The target is a bacterial transcriptional activator domain-containing protein from Bacteroidota.

Target sequence: MTYDQFSASLTASAPPASFSPLLRALWHAARSEWKQAHELAQENESDAAHNWLHAYLHRLEGDRSNAAYWYRRASRPVFQGTLADELREMLLAQLQKE

Starting minibinder sequence: MSAAERTEIRILKGRIRAAIRRLEELLEETDLTEEEVEEVEEMIKRARKALKTRSIKRLERMLDEAMDLISRIKKANGQPV

A model of the two together, with the target as the first chain:
Amino acid sequence: MTYDQFSASLTASAPPASFSPLLRALWHAARSEWKQAHELAQENESDAAHNWLHAYLHRLEGDRSNAAYWYRRASRPVFQGTLADELREMLLAQLQKE
Amino acid sequence: MSAAERTEIRILKGRIRAAIRRLEELLEETDLTEEEVEEVEEMIKRARKALKTRSIKRLERMLDEAMDLISRIKKANGQPV
């Protein structure tokens, strides 16, 4: 699916049933639904893409120690751009793989 | 019930089963207080009962409560959340 198709889904009341667990988490993150995104990110601690989103969510809330932990688990440095840029990069990377 | 609703129930139950496994791991691998053990065991019992329902709202509430407990216990025991 394309970035524009993903963006169009954000007006629905729930993530599409066909979305992978990580796309559901990104859907909630894009809607500023931190708790739901965080719960989904927590469900897979061995996947680098989940760990990147997990780190992002703690960066967003200002929890620097948890963010640093999850960036390390994702094998990534702390993101140096804006939160909006990071969310877009994570989403584009995941959509390319799916 | 619609196909979309059946799919959502299946997804929610899978997530609840994963939460039960994480709660069981806390019992086995973390030095919990007596109060924490009681809370975890009660949550597992409630979550197993919820798996017998087909109410999306009940399943959503159960998952939310289980995940909140996992996070609270991990934080109280110095584990990353």

All structures and outcomes here are computational predictions about the binding interface, rather than measurements.

## Design 1: E25M/M62I

The binder's E25, in helix 1, and M62, in helix 3, have no lasting contact with the target. What would you predict E25M/M62I does to complex formation?

Complex formation is predicted to be favoured. Neither new side chain engages the target, so the contacts don't explain the gain, and neither substitution can take the credit alone. Both carry forward into the template, the best design so far, on which the next is built.

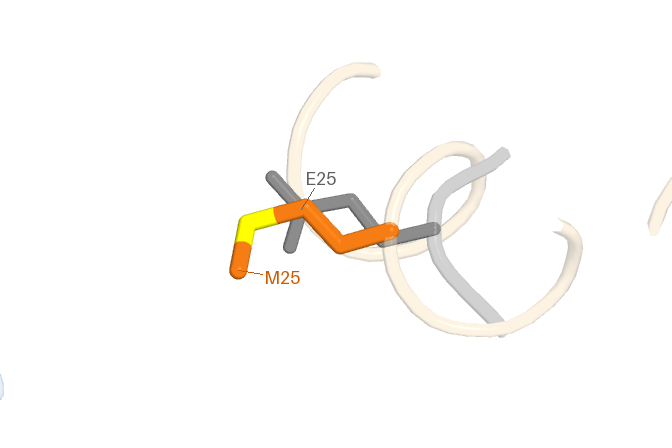
Close-up of E25M, with the old side chain gray and the new one orange; target residues are blue in close-ups, but none is near enough to appear here. Only one of the repeated predictions is pictured each time, with dashes for its possible hydrogen bonds; only those that persist from model to model count as bonds in the text.

## Design 2: E8W/I11M

In binder helix 1, E8 forms a salt bridge with the target's R24, and I11 rests against the same arginine. Is E8W/I11M something you'd regret ordering?

Probably, since predicted binding gets worse. M11 still lies against R24, while W8 gives up the salt bridge and leans on the target's A17. Touching a small alanine may be poor compensation for a lost charge pair, though the methionine could also contribute. The template keeps E8 and I11.

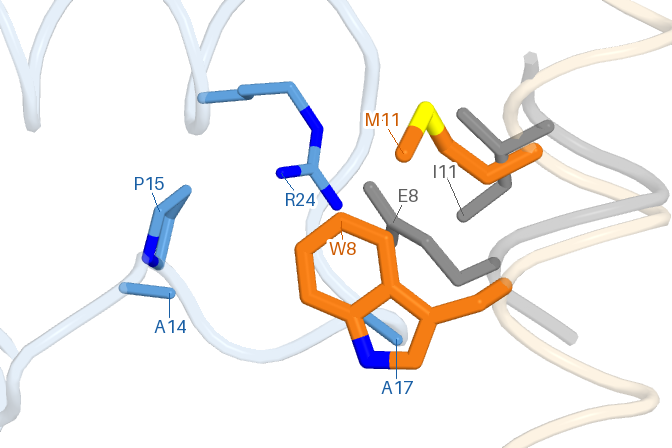
E8W/I11M with the target's A14, P15, A17 and R24.

## Design 3: A19Q

A19, further along binder helix 1, makes no consistent contact with the target. Say we engineer in A19Q: gain, loss or no real change in binding?

A large predicted gain. Q19 hydrogen bonds to the target's E43 and packs against it. Glutamine probably spans a gap that alanine is too short to cross, offering an amide donor to the glutamate's carboxylate. A19Q joins E25M/M62I in the template.

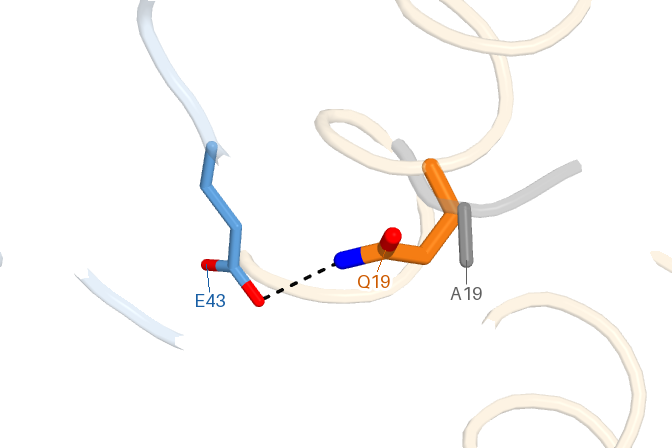
A19Q beside the target's E43.

## Design 4: T7I

Near the start of binder helix 1, T7 only grazes the target's A17. By your estimate, does T7I improve, impair or maintain binding?

It is expected to maintain binding. I7 grazes A17 just as lightly, so the extra hydrophobic surface seems to find little use. Elsewhere, the backbone of the binder's V81 gains a hydrogen bond to the target's N66, with no evident benefit. The template keeps T7.

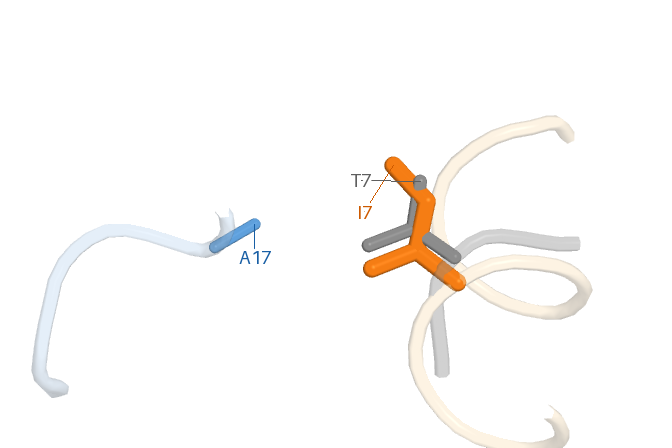
T7I near the target's A17.

## Design 5: I11D

In the current template, I11 of helix 1 sits against the target's A17 and R24. Could I11D give the binder a tighter hold?

No, the modelled hold is looser. D11 forms a salt bridge with R24, but the isoleucine's packing is gone, and the binder's Q19 stops packing against the target's E43. A charged group must shed some water to pair up, and this bridge may not repay both that cost and the lost packing. I11 stays.

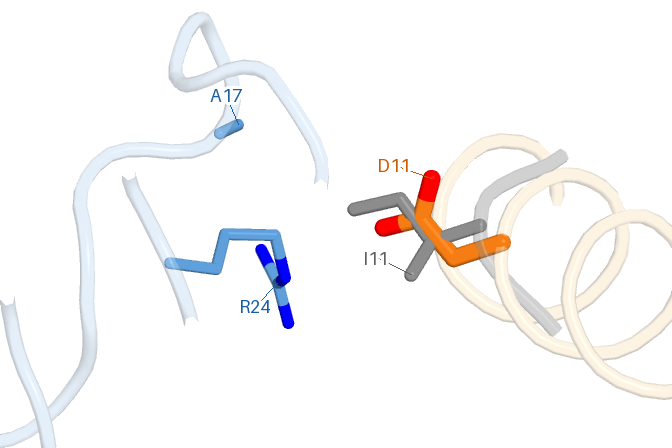
I11D with the target's A17 and R24.

## Design 6: I11E/R61K

The binder's I11 lies against the target's A17 and R24, whereas R61, in binder helix 3, has no regular partner across the interface. How would you expect I11E/R61K to affect complex formation?

Complex formation is predicted to be disfavoured. E11 trades the packing for a salt bridge with R24, and K61 stays unengaged. An effect of R61K can't be excluded, but the resemblance to I11D suggests that nonpolar packing serves this position better than charge pairing. Neither substitution is kept.

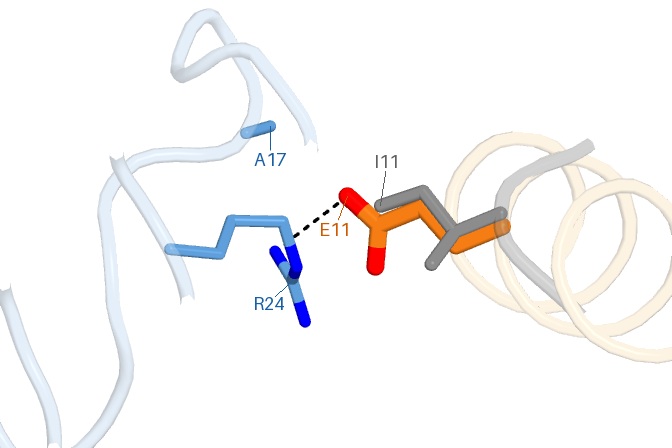
I11E alongside the target's A17 and R24.

## Design 7: M67K

M67, in binder helix 3, rests on the target's E39. Would you regret ordering M67K?

Not really, as predicted binding is about the same. Lysine's long side chain preserves the packing and adds a salt bridge with E39, and the binder's V81 backbone picks up a hydrogen bond to the target's N66. The new attraction may be offset by the cost of drawing charges away from water. The template retains M67.

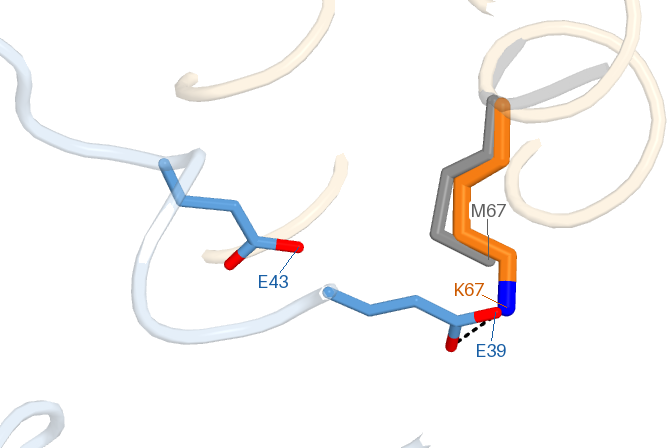
M67K with the target's E39 and E43.

## Design 8: R10M

R10, in binder helix 1, just brushes the target's A17. Suppose we build R10M: does binding gain, lose or stay put?

No real change is predicted. M10 has no persistent target contact, and the hydrogen bond between the binder's V81 backbone and the target's N66 appears again. The arginine's light touch probably contributes little, leaving little to lose. The template is unchanged.

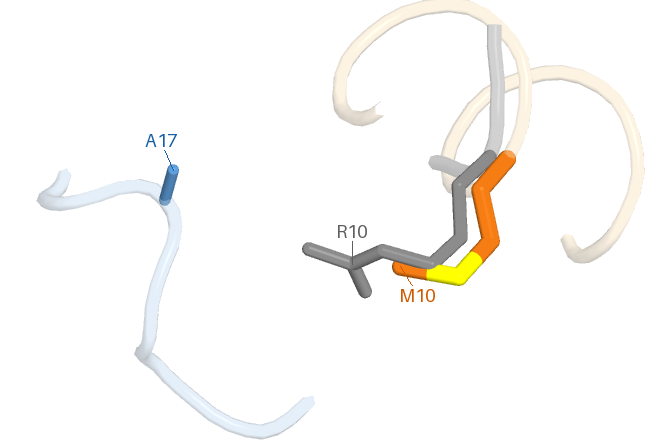
R10M near the target's A17.

## Design 9: R15E

In binder helix 1, R15 lies against the target's L40 and forms a salt bridge with its E43. Is R15E likely to improve, impair or maintain binding?

It is predicted to impair binding severely. The binder can no longer be placed reliably on the target, so there are no new contacts to interpret. The likely cause is charge reversal: a carboxylate would face the target's acidic E39 and E43, replacing attraction with repulsion. R15 remains in the template.

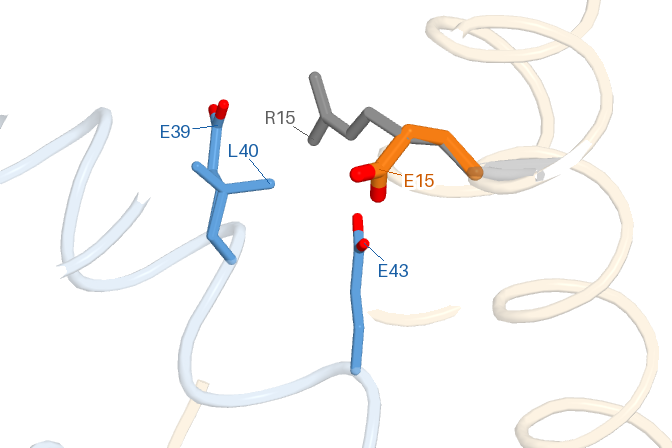
R15E laid onto the template's pose, with the target's E39, L40 and E43.

## Design 10: Q19K

Q19, in binder helix 1, both hydrogen bonds to and packs against the target's E43. Could Q19K tighten the binder's grip?

No, the computed grip is much looser. K19 still packs against E43, but its hydrogen bond goes to the backbone of the target's E39. The binder's R22 stops packing against the target's Q42 and forms a salt bridge with its E45, while the binder's V81 backbone gains a hydrogen bond to the target's N66.

Lysine forms no salt bridge with E43 despite their opposite charges. Glutamine's particular geometry seems to matter more than charge here, and the template keeps it.

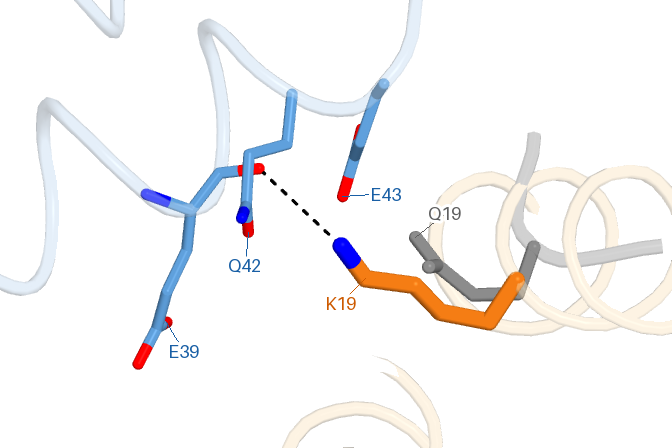
Q19K with the target's E39, Q42 and E43.

## Design 11: R21G/P80F

R21, in binder helix 1, makes glancing contact with the target's E43, and P80, in the binder's C-terminal loop, nestles against the target's Y69 and W70. What is your prediction for complex formation with R21G/P80F?

It is predicted to be essentially unaffected. G21 has no stable target contact. F80 keeps Y69 but exchanges W70 for the target's S65 and N66, and the neighbouring V81 backbone gains a hydrogen bond to N66. One patch of packing may simply replace another, although the two substitutions could also offset each other. Neither carries forward.

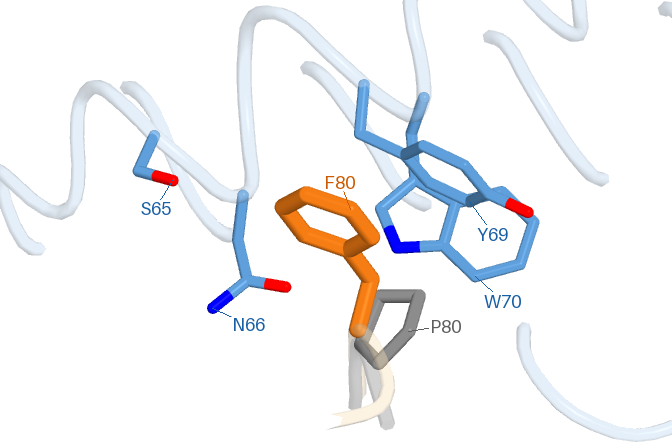
P80F with the target's S65, N66, Y69 and W70.

## Design 12: Q19G/V81N

The binder's Q19 packs and hydrogen bonds with the target's E43, while V81, at the tip of the binder's terminal loop, makes a backbone hydrogen bond to the target's H54. Is Q19G/V81N an order you'd regret?

Probably, because binding is predicted to weaken. G19 loses touch with E43, though the binder's R22 now leans on that glutamate. The N81 backbone hydrogen bonds to the target's H38 and Q42 as well as H54. Given what A19Q does alone, removing the glutamine is the likelier cause, but this pair doesn't isolate it. The template stands.

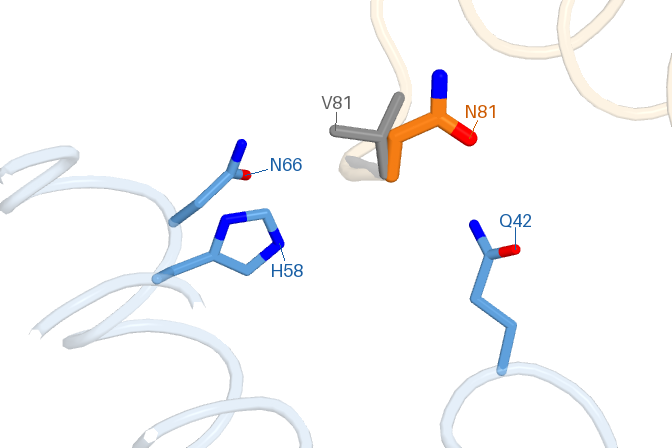
V81N with the target's Q42, H58 and N66.

## Design 13: V81S

The binder's terminal V81 engages the target's H54 through its backbone. Say we make V81S on its own: gain, loss or no real change?

The prediction is no real change. The S81 backbone hydrogen bonds to the target's H38, Q42 and H54, just as N81's does. A wider set of backbone bonds appears insufficient by itself, perhaps because these groups bond about as well to water. The template keeps V81.

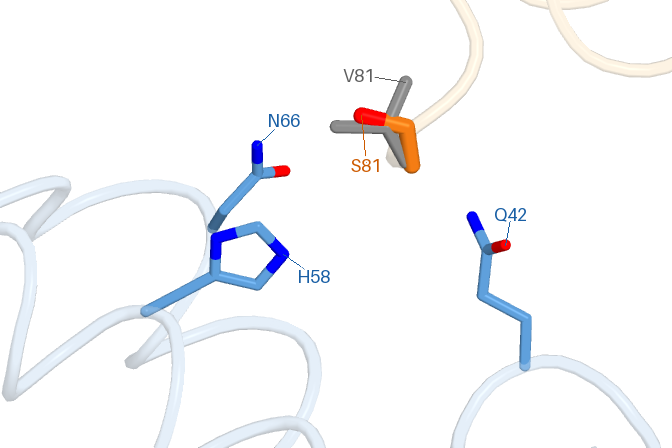
V81S beside the target's Q42, H58 and N66.

## Design 14: R10K

Back in binder helix 1, R10 skims the target's A17. Would you estimate that R10K improves, impairs or maintains binding?

Binding is expected to be maintained. K10 keeps the positive charge but finds no lasting partner, and the binder's Q19 loses its packing against the target's E43 while retaining the hydrogen bond. Together with R10M, this suggests that position 10 is peripheral. The substitution is not adopted.

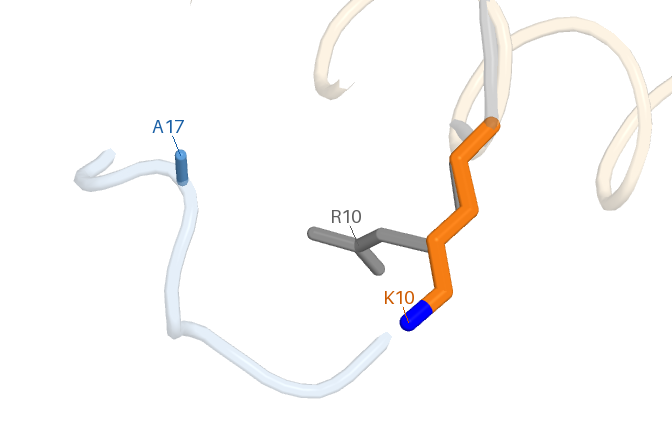
R10K near the target's A17.

## Design 15: R10V/R22Y

Along binder helix 1, R10 is in marginal contact with the target's A17, and R22 rests against the target's Q42. Could R10V/R22Y produce a tighter hold?

No, the predicted hold is far looser, and no trustworthy bound arrangement emerges. Because position 10 tolerates methionine and lysine, suspicion falls on R22Y, whose rigid ring may not fit where flexible arginine does. Valine is a poorer helix former than either of those replacements, however, so R10V may share the blame. Both arginines stay.

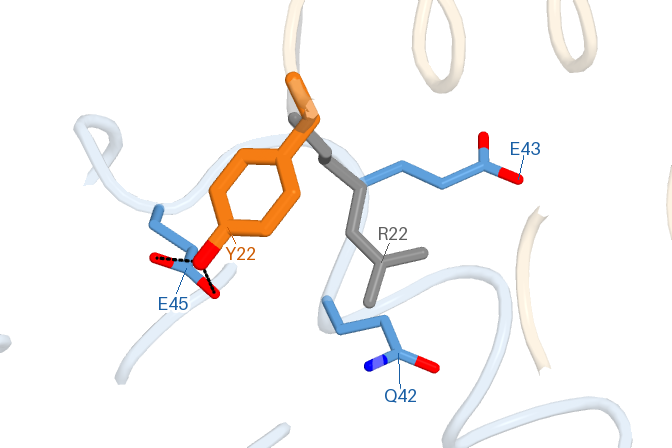
R22Y with the target's Q42, E43 and E45.

## Design 16: T7L/R22T

The binder's T7 lightly touches the target's A17, and R22, about four turns along the same helix, lies against the target's Q42. What do you predict for complex formation with T7L/R22T?

It is predicted to be strongly disfavoured. L7 only brushes the target's S18, and T22 its E45. Contacts also shift along the helix: the binder's I11, R15 and A18 lose their packing against the target's R24, L40 and E43, respectively. R15 now meets the target's P21, A18 meets its N44, and the binder's Q19 hydrogen bonds to the E43 backbone.

A short, branched threonine may be unable to keep the helix seated as arginine does, though T7L could play a part. The template takes neither.

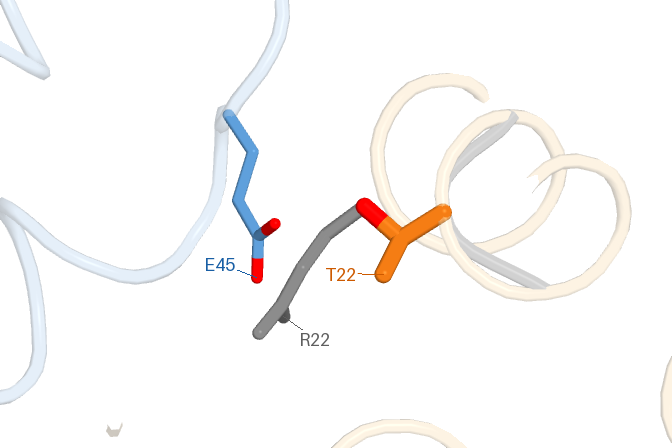
R22T and the target's E45, with the template laid onto the new pose.

## Design 17: R22P

R22 reaches from binder helix 1 to pack against the target's Q42. Would ordering R22P alone be cause for regret?

Probably, as predicted binding gets much worse. P22 makes no sustained target contact, and the binder's A18 and Q19 lose their contacts with the target's E43. In binder helix 3, D64 and D68 form salt bridges with the target's K35, but D64 also approaches the target's like-charged E39.

Proline removes arginine's reach and lacks the backbone NH that a helix relies on, so lost packing and local distortion are both plausible causes. R22 is retained.

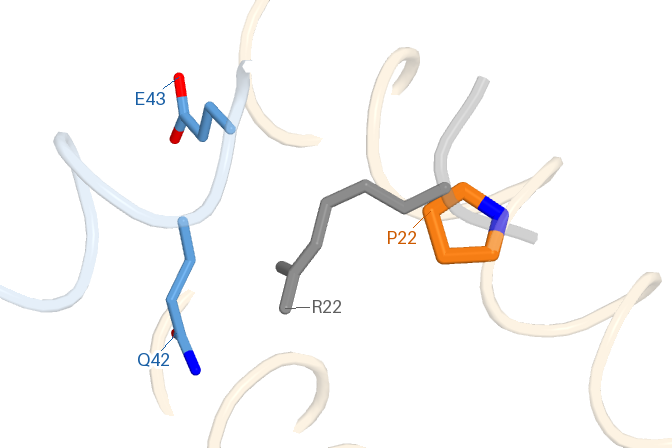
R22P with the target's Q42 and E43.

## Design 18: K45R

K45, in binder helix 2, has no settled contact with the target. If we engineer in K45R, is that a gain, a loss or neither?

Neither, according to the prediction. R45 doesn't engage the target either, and exchanging one positive side chain for another away from the interface presumably changes little. The template keeps K45.

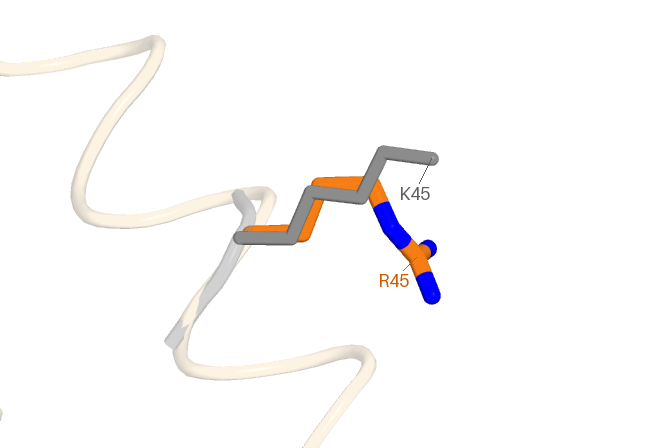
K45R, with no target residue near enough to be drawn.

## Design 19: V81I

At the end of the binder's terminal loop, V81 hydrogen bonds through its backbone to the target's H54. Could V81I give a tighter hold?

Yes, the hold is predicted to be tighter. I81 packs against the target's H58, and its backbone hydrogen bonds to the target's H38, Q42, H54 and N66. Extra backbone bonds at this position appear in other designs without a predicted gain, so the distinguishing feature is the H58 contact. Isoleucine's additional carbon probably reaches the histidine in a way that valine, serine and asparagine don't, and may steady the backbone bonds too. V81I enters the template.

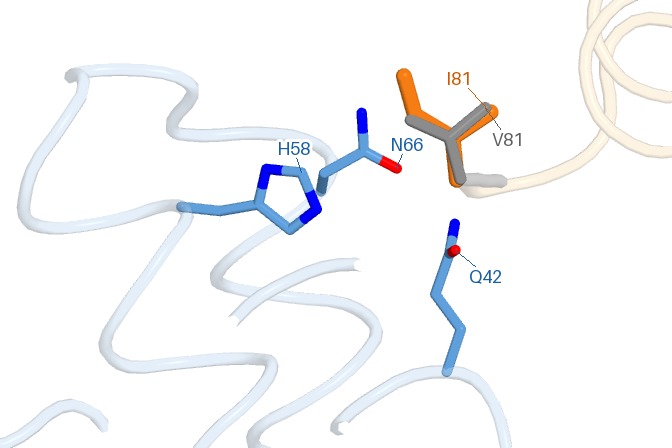
V81I with the target's Q42, H58 and N66.

## What this target wants from a binder

The best design overall carries A19Q/E25M/M62I/V81I. It is predicted to bind far better than the starting minibinder, with a confidently modelled interface.

Final sequence: MSAAERTEIRILKGRIRAQIRRLEMLLEETDLTEEEVEEVEEMIKRARKALKTRSIKRLERILDEAMDLISRIKKANGQPI

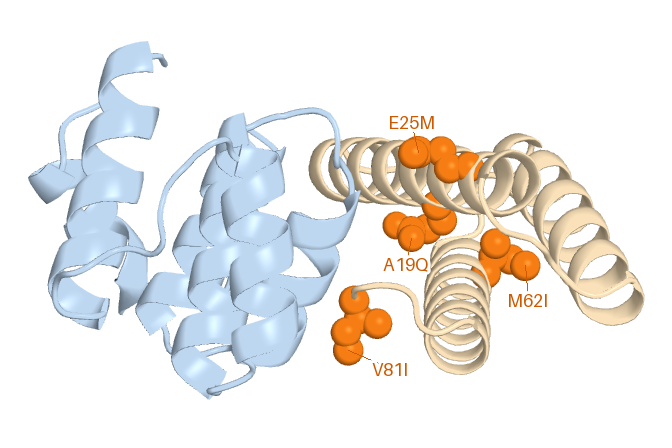
The whole final complex, with the target pale blue, the binder pale orange and the side chains that differ from the start as orange spheres.

The predictions favour a binder whose first helix sits against the target's acidic stretch from E39 to E43. Binder position 15 suits a long, positive arginine, which in the final design forms salt bridges with the target's E39 and E43 and packs against its L40 and E43. Position 19 suits glutamine, hydrogen bonding to E43, with the binder's small A18 packed alongside. Arginine at 22 rests on the target's Q42, and every design that replaces it fares far worse. At 11, isoleucine packing against the target's R24 is favoured over an acidic partner for that arginine.

The predictions also favour nonpolar side chains on the binder's tail, with P80 against the target's Y69 and W70, and I81 reaching its H58 while the backbone supplies hydrogen bonds. From binder helix 3, M67 rests on the target's E39, where lysine serves about as well, and K74 pairs with the target's E45. E25M/M62I helps as a pair, for reasons the contacts don't reveal.

The changes to avoid, by these predictions, are negative charge at binder positions 11 and 15, lysine at 19 and proline at 22. Tyrosine or threonine at 22, glycine at 19 and E8W/I11M also look unfavourable, though that evidence comes from paired substitutions. The single substitutions at 7, 10 and 45 make little difference. An added salt bridge is no guarantee of better predicted binding here: the gains traceable to one substitution come from a longer side chain meeting a nearby target residue with suitable chemistry.